A tyrosine lying on a strand, with a loop proline, a threonine and a valine for company, gave this site its character. The target was a PadR N-terminal domain-containing transcription regulator from Actinomycetes, and the binder was an antibody Fv. All structures and outcomes described here were computed, and none was measured in an experiment.

Target sequence: MYRMVPTSDIVLTQLRKGVVEYCVLACLRSGPAYGLELAERLGSDSSLLTSEGTLYPLLSRVRQQGWVTTTQVPSAVGPPRRYYEITDEGRAALETFLATWSRFTTDVRTTLES

Starting design: VH: QVQLQESGPGLVKPSETLSLTCTVSGFSVSRGFLHWVRQAPGKGLEWLGVIVLGGQTFYNTPFTSRLTISVDTSKNQFSLKLSSVTAADTAVYYCARQLNKALAHWGQGTLVTVSS VL: EIVLTQSPDFQSVTPKEKVTITCRASQSIGKNLHWYQQKPDQSPKLLIKHASTLVSGIPSRFSGSGSGTDFTLTINSLEAEDAATYYCQQADMGTLTFGQGTKLEIK

Predicted complex (target, then binder):
């Protein structure tokens, strides 16, 4: 099938780039969470993630940037649980993003409505 | 602003149960790693235990048979119960909040004396 | 259990001098080592997290270094207010341990 118009899924993929990392930080702002909870909040409760398979590479990048840390605790059944927690650097990154996002989205909306 | 405040009786009789409450503001007890730490007079810090996200608890080995840590989400409090106390349990008791594996926030501490 | 051993247990120090306190872990803990200051009749206060990260509001004369098993807290120009007991701490797999403490007094 030849397409001249992008599908909604293609546009959403493009829109998510550069944003979803900060959505992860926002979920962690109030306290630690484990990966399944993050996947539910970002995927099941919203359209920000398409699968759990896209979450864990994202968490790895965010951890490598120093924006989150992990804590493992024993589990009665199965392997230790890994909890993610935002760092001071992650909070600062989120604050910068939120301020920048507010100005950016205003400019986009104004342009799209002209 | 995060604050933690210990409360409870300052005097407990031997063989009875020591019971303390930590009242928390600035975050929810249901989303924290929350510790009890004590310090006997003139001694170092001794970790007692932690309650983590989901209500799971981990206790320092000497206390596993006597210690209970619990949370009351409706009052934003978490609690310590230490049974069968002796004079060796006389200490200043602190509650503390873990952030990124460090104890970032501490209560002011409360002295509990075990004496007849 | 991971044991943290501090050295020295006690040190009498002169203002403006450099002070070094060590903490040794019984097994590798990476950079998961944190330092606290406790002044008489006060709660402990977090100074340094993750071996070397200075906590906001702590004077820059405090620094931390180390990785694996050997860690150091340094006070580069001691002030009289730094007379206190210092503790190292680690957390792993739902447990937490402290070093035995290092007491600094002013000469």
């Amino acid at each position: 099938m030849y397409r001249m118009v992008p599908t909604s899924d293609i546009v959403l993929t493009q829109l998510r780039k550069g944003v979803v990392e900060y959505c992860v930080l926002a979920c962690l702002r109030s306290g630690p969470a484990y990966g399944l909870e993050l996947a539910e909040r970002l995927g099941s409760d919203s359209s920000l993630l398409t699968s759990e398979g896209t979450l864990y590479p994202l968490l790895s990048r965010v951890r490598q940037q120093g924006w989150v840390t992990t804590t493992q605790v024993p589990s009665a059944v199965g392997p230790p649980r890994r909890y993610y927690e935002i760092t001071d650097e992650g909070r600062a990154a989120l604050e910068t993003f939120l301020a920048t996002w507010s100005r950016f989205t205003t400019d986009v909306r104004t342009t799209l409505e002209s | 602003q995060v604050q933690l405040q210990e409360s409870g009786p300052g005097l407990v009789k031997p063989s009875e149960t020591l019971s303390l409450t930590c009242t928390v503001s600035g975050f929810s007890v249901s989303r924290g790693f929350l510790h009890w730490v004590r310090q006997a007079p003139g001694k170092g810090l001794e970790w007692l235990g932690v309650i983590v996200l989901g209500g799971q608890t981990f206790y320092n080995t000497p206390f596993t048979s006597r210690l209970t840590i619990s949370v009351d989400t409706s009052k934003n409090q978490f609690s310590l119960k230490l049974s069968s106390v002796t004079a060796a349990d006389t200490a200043v008791y602190y509650c503390a909040r873990q952030l990124n594996k460090a104890l970032a926030h501490w209560g002011q501490g409360t002295l509990v004396t075990v004496s007849s | 259990e991971i044991v943290l051993t501090q050295s020295p247990d006690f040190q009498s120090v002169t203002p403006k001098e450099k002070v070094t306190i060590t903490c040794r872990a019984s097994q590798s803990i990476g950079k998961n080592l944190h330092w606290y200051q406790q002044k008489p009749d006060q709660s402990p206060k977090l100074l340094i997290k993750h071996a070397s990260t200075l906590v906001s509001g702590i004077p820059s004369r405090f620094s931390g270094s180390g990785s694996g098993t050997d860690f150091t807290l340094t006070i580069n120009s001691l002030e009289a207010e730094d007379a206190a007991t210092y503790y190292c701490q680690q957390a792993d797999m739902g447990t937490l341990t402290f070093g035995q403490g290092t007491k600094l007094e002013i000469k």

Binder residues are marked HC for the heavy chain or LC for the light chain, and unmarked residues belong to the target. Numbering is sequential along each chain. Each mutant was made from, and compared with, the best design so far, called the parent.

The first mutant changed LC alanine 91 to phenylalanine in CDR-L3, where the alanine had no lasting contact with the target. The mutation was predicted to stabilize the complex greatly. The new ring lay against Thr71 and Val73, LC Met93 also reached Val73, and the backbone of HC Leu53 gained a hydrogen bond to Tyr83. The ring probably filled a space over the strand that a methyl group had left open. This mutant became the parent.

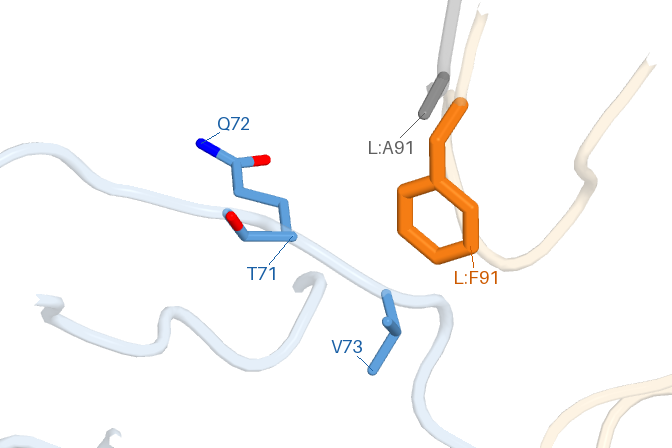
LC alanine 91 (gray) to phenylalanine (orange), with target residues Thr71, Gln72 and Val73 in blue. Only one of the repeated predictions is pictured each time, with dashes for its possible hydrogen bonds; the text goes by what most predictions agree on, which may be fewer bonds.

The next mutant combined HC arginine 31 to threonine in CDR-H1 with LC glycine 94 to phenylalanine in CDR-L3. The arginine had hydrogen-bonded to Ser30 and the backbones of Cys27 and Gly31, despite the like charge of Arg41 nearby; the glycine had grazed Gln72, Val73 and Pro74. Predicted affinity declined steeply from the parent's. No reliable bound arrangement emerged. Threonine may have been too short for those bonds, or phenylalanine too bulky, but the effects could not be separated.

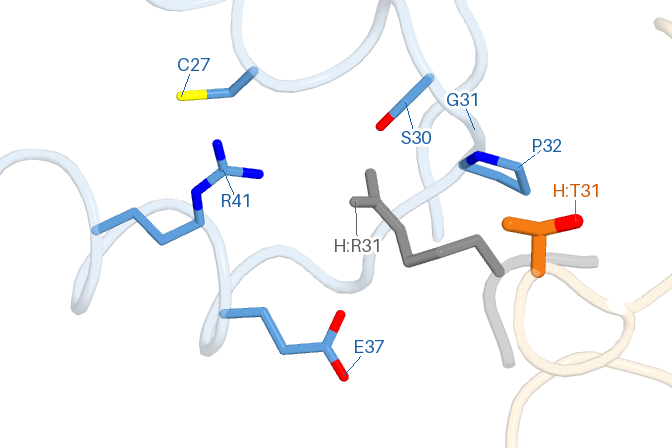
HC arginine 31 to threonine, with target Cys27, Ser30, Gly31, Pro32, Glu37 and Arg41.

HC phenylalanine 58 to tryptophan in CDR-H2 was paired with HC leucine 99 to asparagine in CDR-H3. The phenylalanine had rested on Val73 and Pro74, while the leucine had only brushed Glu85. The modelled complex was looser than the parent's. Tryptophan kept Pro74 but lost Val73, and although HC Phe33 and HC Val52 gained packing, HC Lys101 left Thr71 and LC Phe91 left Val73. The larger ring may have shifted the interface, though either mutation could have been responsible.

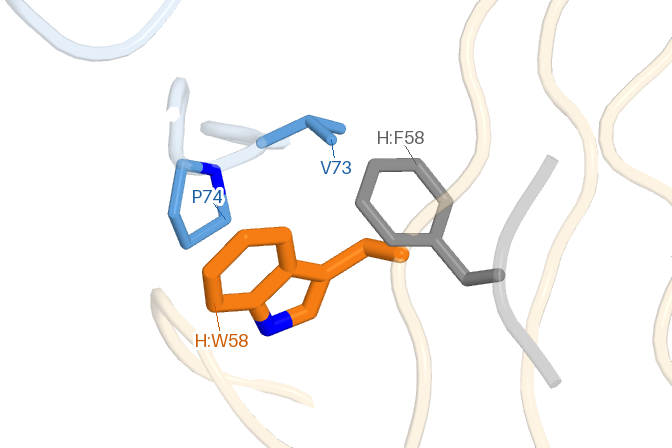
HC phenylalanine 58 to tryptophan, beside target Val73 and Pro74.

Another mutant joined HC phenylalanine 58 to arginine with LC lysine 49 to serine. These replaced the ring over Val73 and Pro74 and a framework residue that formed a salt bridge with Asp88, on a helix. Given these mutations, binding was expected to be much diminished. The Fv could not be placed with confidence. Serine could not preserve the salt bridge, and arginine brought charge to a nonpolar patch, so both were plausible causes.

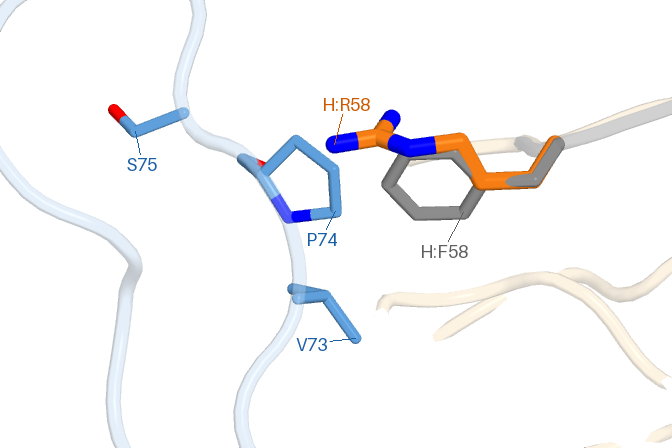
HC phenylalanine 58 to arginine, superimposed on the parent's pose, with target Val73, Pro74 and Ser75.

LC glycine 94 to isoleucine, made alone, put a branched side chain where the parent had just skimmed Gln72, Val73 and Pro74. It strongly destabilized the predicted complex. Isoleucine made only glancing contacts, while HC Lys101 came off Thr71 and both LC Phe91 and LC Met93 came off Val73. Glycine's small size or backbone freedom probably allowed its neighbours to settle against the strand.

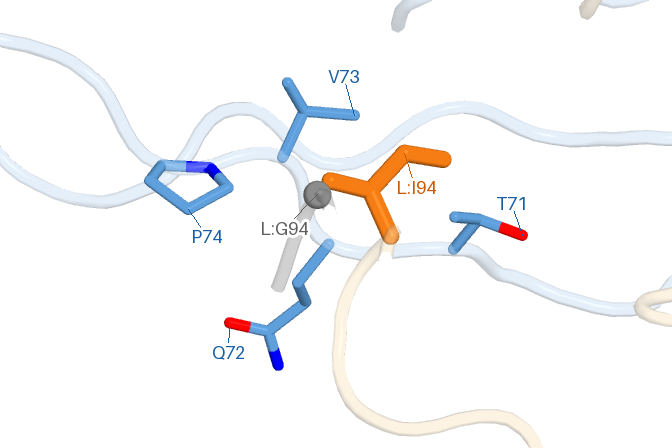
LC glycine 94 to isoleucine, with target Thr71, Gln72, Val73 and Pro74.

HC glutamine 98 to asparagine shortened a CDR-H3 side chain that had scarcely reached Thr71 and Glu85. Computed affinity showed no real departure from the parent's. Asparagine remained at the fringe of Glu85; HC Asn100 gained packing on Thr69, HC Lys101 and LC Met93 gained hydrogen bonds to the target backbone, and LC Phe91 lost Val73. These adjustments apparently balanced, and the parent was retained.

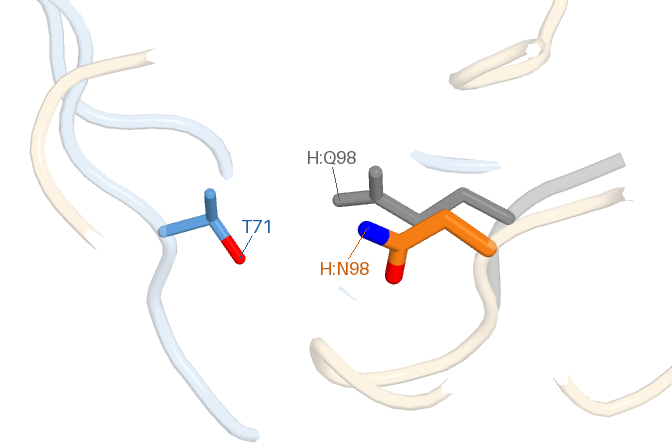
HC glutamine 98 to asparagine, near target Thr71.

LC phenylalanine 91 to methionine exchanged the ring covering Thr71 and Val73 for a flexible chain. The resulting complex was predicted to be looser than the parent's. Methionine held only Thr71, LC Met93 lost Val73, and HC Arg31 lost its bond to Ser30, although HC Lys101 gained one to the backbone of Thr70. A broad, rigid ring seemed to fill this space better than either methionine or alanine.

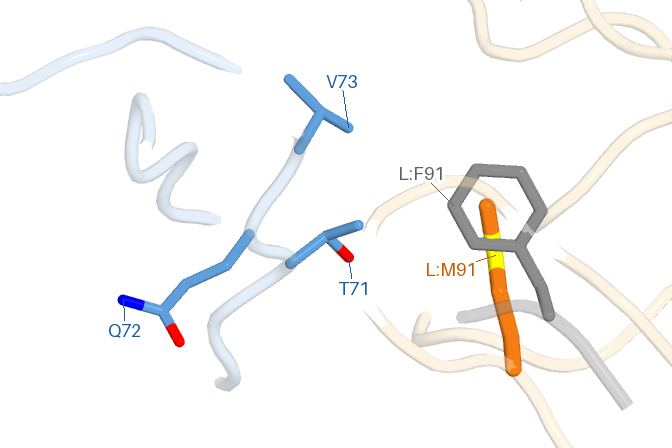
LC phenylalanine 91 to methionine, with target Thr71, Gln72 and Val73.

HC glutamine 56 to methionine in CDR-H2 accompanied HC asparagine 100 to leucine in CDR-H3. The glutamine had hydrogen-bonded to the backbone of Pro74; the asparagine had lain against Glu85 and bonded to Thr69 and the backbone of Ile86. With both mutations, expected binding was essentially unaltered. Those side-chain bonds disappeared, but methionine met Arg81, and leucine packed against Glu85 and Thr87 while keeping a main-chain bond to Glu85. New packing may have compensated for the lost polar contacts. Neither mutation was carried forward.

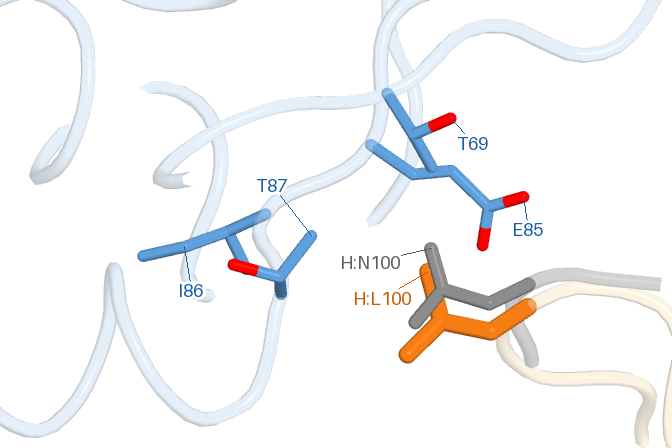
HC asparagine 100 to leucine, with target Thr69, Glu85, Ile86 and Thr87.

HC arginine 31 to tryptophan was then combined with HC asparagine 100 to aspartate, altering the residues that bonded to the Ser30 loop and to Thr69, Glu85 and Ile86, respectively. Predicted affinity fell far below the parent's. With no dependable structure of the complex, the reasons were conjectural: tryptophan could hardly reproduce arginine's spread of hydrogen bonds, and aspartate would have put a negative charge beside Glu85.

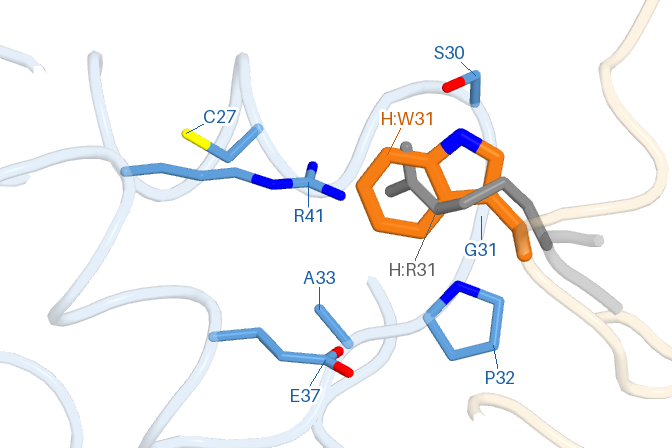
HC arginine 31 to tryptophan, with target Cys27, Ser30 through Ala33, Glu37 and Arg41.

HC glycine 32 to alanine in CDR-H1 came with LC glycine 30 to aspartate in CDR-L1. Neither glycine had touched the target consistently. Together the mutations stabilized the modelled complex. Neither new residue made steady contact either. HC Lys101 gained a bond to the backbone of Thr70, but that bond had also appeared in mutants that did not improve, so the contacts left the result unexplained. Replacing glycines may have steadied the loops. This double mutant became the parent.

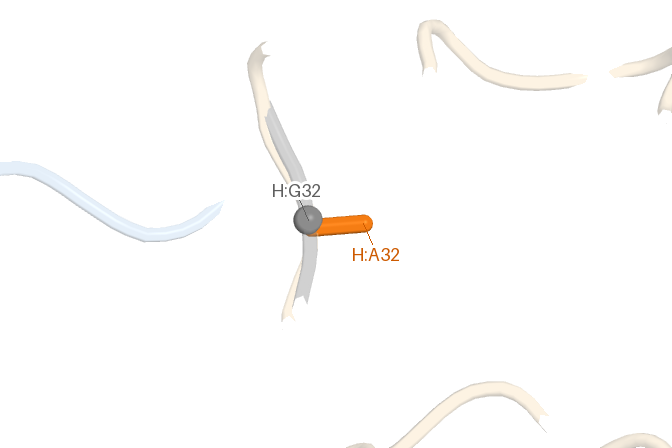
HC glycine 32 to alanine, with no target residue near enough to be drawn.

The following mutant carried HC phenylalanine 58 to proline and HC lysine 101 to tyrosine. The phenylalanine had covered Val73 and Pro74, and the CDR-H3 lysine had lain along Thr71 while bonding to the backbone of Thr70. This complex was computed to be far looser than the parent's. No convincing placement was found. Proline removed an aromatic surface and may have distorted the backbone, while tyrosine may have fitted poorly in place of the slender lysine.

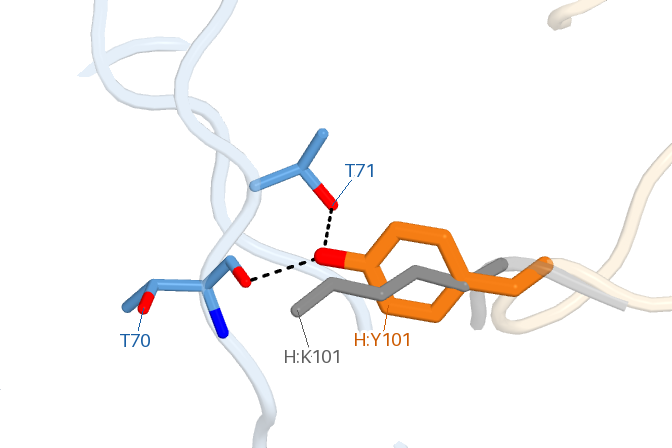
HC lysine 101 to tyrosine, beside target Thr70 and Thr71.

LC glycine 94 to tyrosine returned to the position that lightly touched Gln72, Val73 and Pro74. Given this mutation alone, binding was expected to be greatly diminished. The bound arrangement was uncertain, but the result agreed with those for isoleucine and the double mutant containing phenylalanine here. The loop probably had no room for a large side chain, or needed a conformation accessible to glycine.

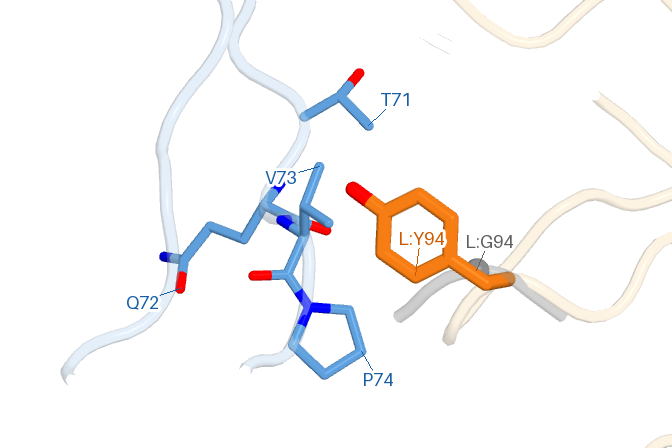
LC glycine 94 to tyrosine, with target Thr71, Gln72, Val73 and Pro74.

HC leucine 53 to asparagine altered a CDR-H2 residue that had packed against Pro32 and Tyr83 and bonded to the latter through its main chain. The mutation was predicted to stabilize the complex. Asparagine traded those contacts for a hydrogen bond to the backbone of Pro32, while HC Val52 took up packing on Tyr83 and HC Arg31 lay against Arg41. The small amide probably suited the loop's exposed backbone, with its neighbour keeping the tyrosine covered. This mutant became the parent.

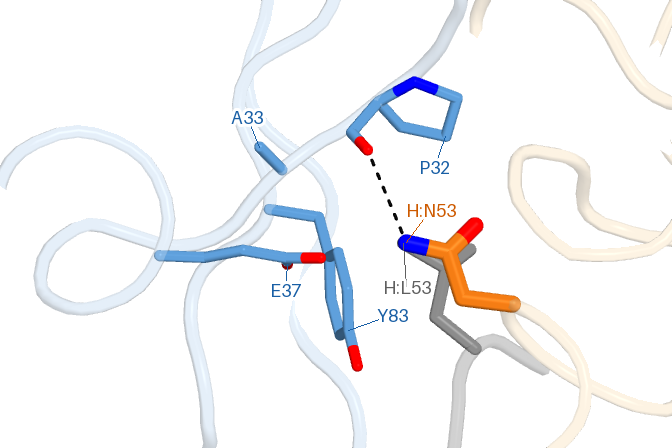
HC leucine 53 to asparagine, with target Pro32, Ala33, Glu37 and Tyr83.

HC valine 52 to tyrosine enlarged the CDR-H2 residue that now rested on Tyr83. Modelled affinity declined from the parent's. The new ring lay on Val73 instead, and HC Phe33 lost Thr71 and Val73 while gaining Glu85. The tyrosine seemed to compete for a surface that another aromatic residue had already covered.

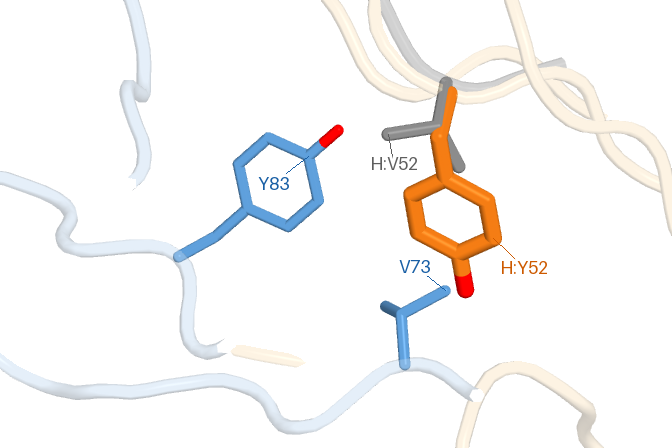
HC valine 52 to tyrosine, with target Val73 and Tyr83.

HC phenylalanine 33 to tryptophan widened the CDR-H1 ring that spanned Pro32, Thr71, Val73 and Tyr83. The predicted complex was about as tight as the parent's. Tryptophan touched the same residues, and HC Arg31 lost its packing against Arg41. The extra bulk apparently fitted without adding anything useful, so phenylalanine was kept.

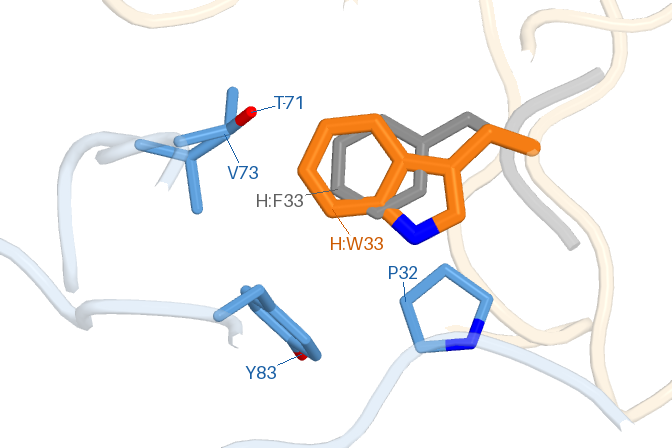
HC phenylalanine 33 to tryptophan, with target Pro32, Thr71, Val73 and Tyr83.

The best design overall combined LC alanine 91 to phenylalanine, HC glycine 32 to alanine, LC glycine 30 to aspartate and HC leucine 53 to asparagine. It was predicted to bind far better than the starting design, and its interface was modelled with confidence.

Final design: VH: QVQLQESGPGLVKPSETLSLTCTVSGFSVSRAFLHWVRQAPGKGLEWLGVIVNGGQTFYNTPFTSRLTISVDTSKNQFSLKLSSVTAADTAVYYCARQLNKALAHWGQGTLVTVSS VL: EIVLTQSPDFQSVTPKEKVTITCRASQSIDKNLHWYQQKPDQSPKLLIKHASTLVSGIPSRFSGSGSGTDFTLTINSLEAEDAATYYCQQFDMGTLTFGQGTKLEIK

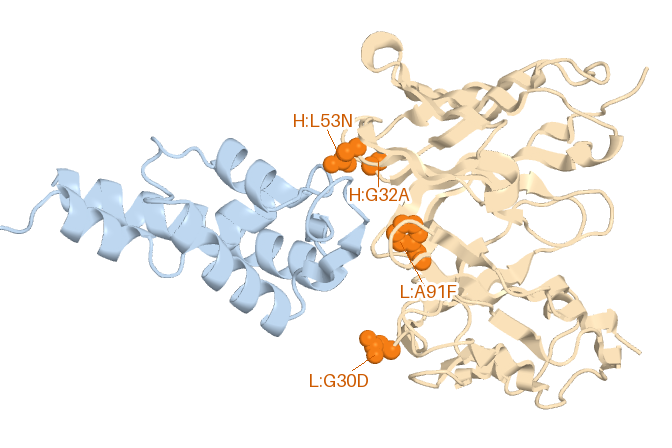
The whole final complex, with the target pale blue, the binder pale orange and side chains that differ from the start as orange spheres.

The predictions favored a binder that covered Pro32, Thr71, Val73, Pro74 and Tyr83 with closely fitted nonpolar groups: phenylalanine at LC 91, phenylalanine or tryptophan at HC 33, and a compact valine at HC 52, flanked by HC Phe58 and LC Met93. Around this core they favored a small amide at HC 53 and, as a pair without steady target contact, HC Ala32 and LC Asp30. HC Arg31 at the Ser30 loop, HC Lys101 on Thr71 and LC Lys49 opposite Asp88 appeared worth keeping, although they, like HC Phe58, were changed only in double mutants. HC 56 and HC 100 together accepted either amides or nonpolar side chains. The changes to avoid were bulk in place of LC Gly94, a large ring at HC 52, loss of the ring at LC 91 and, less certainly, a negative charge facing Glu85.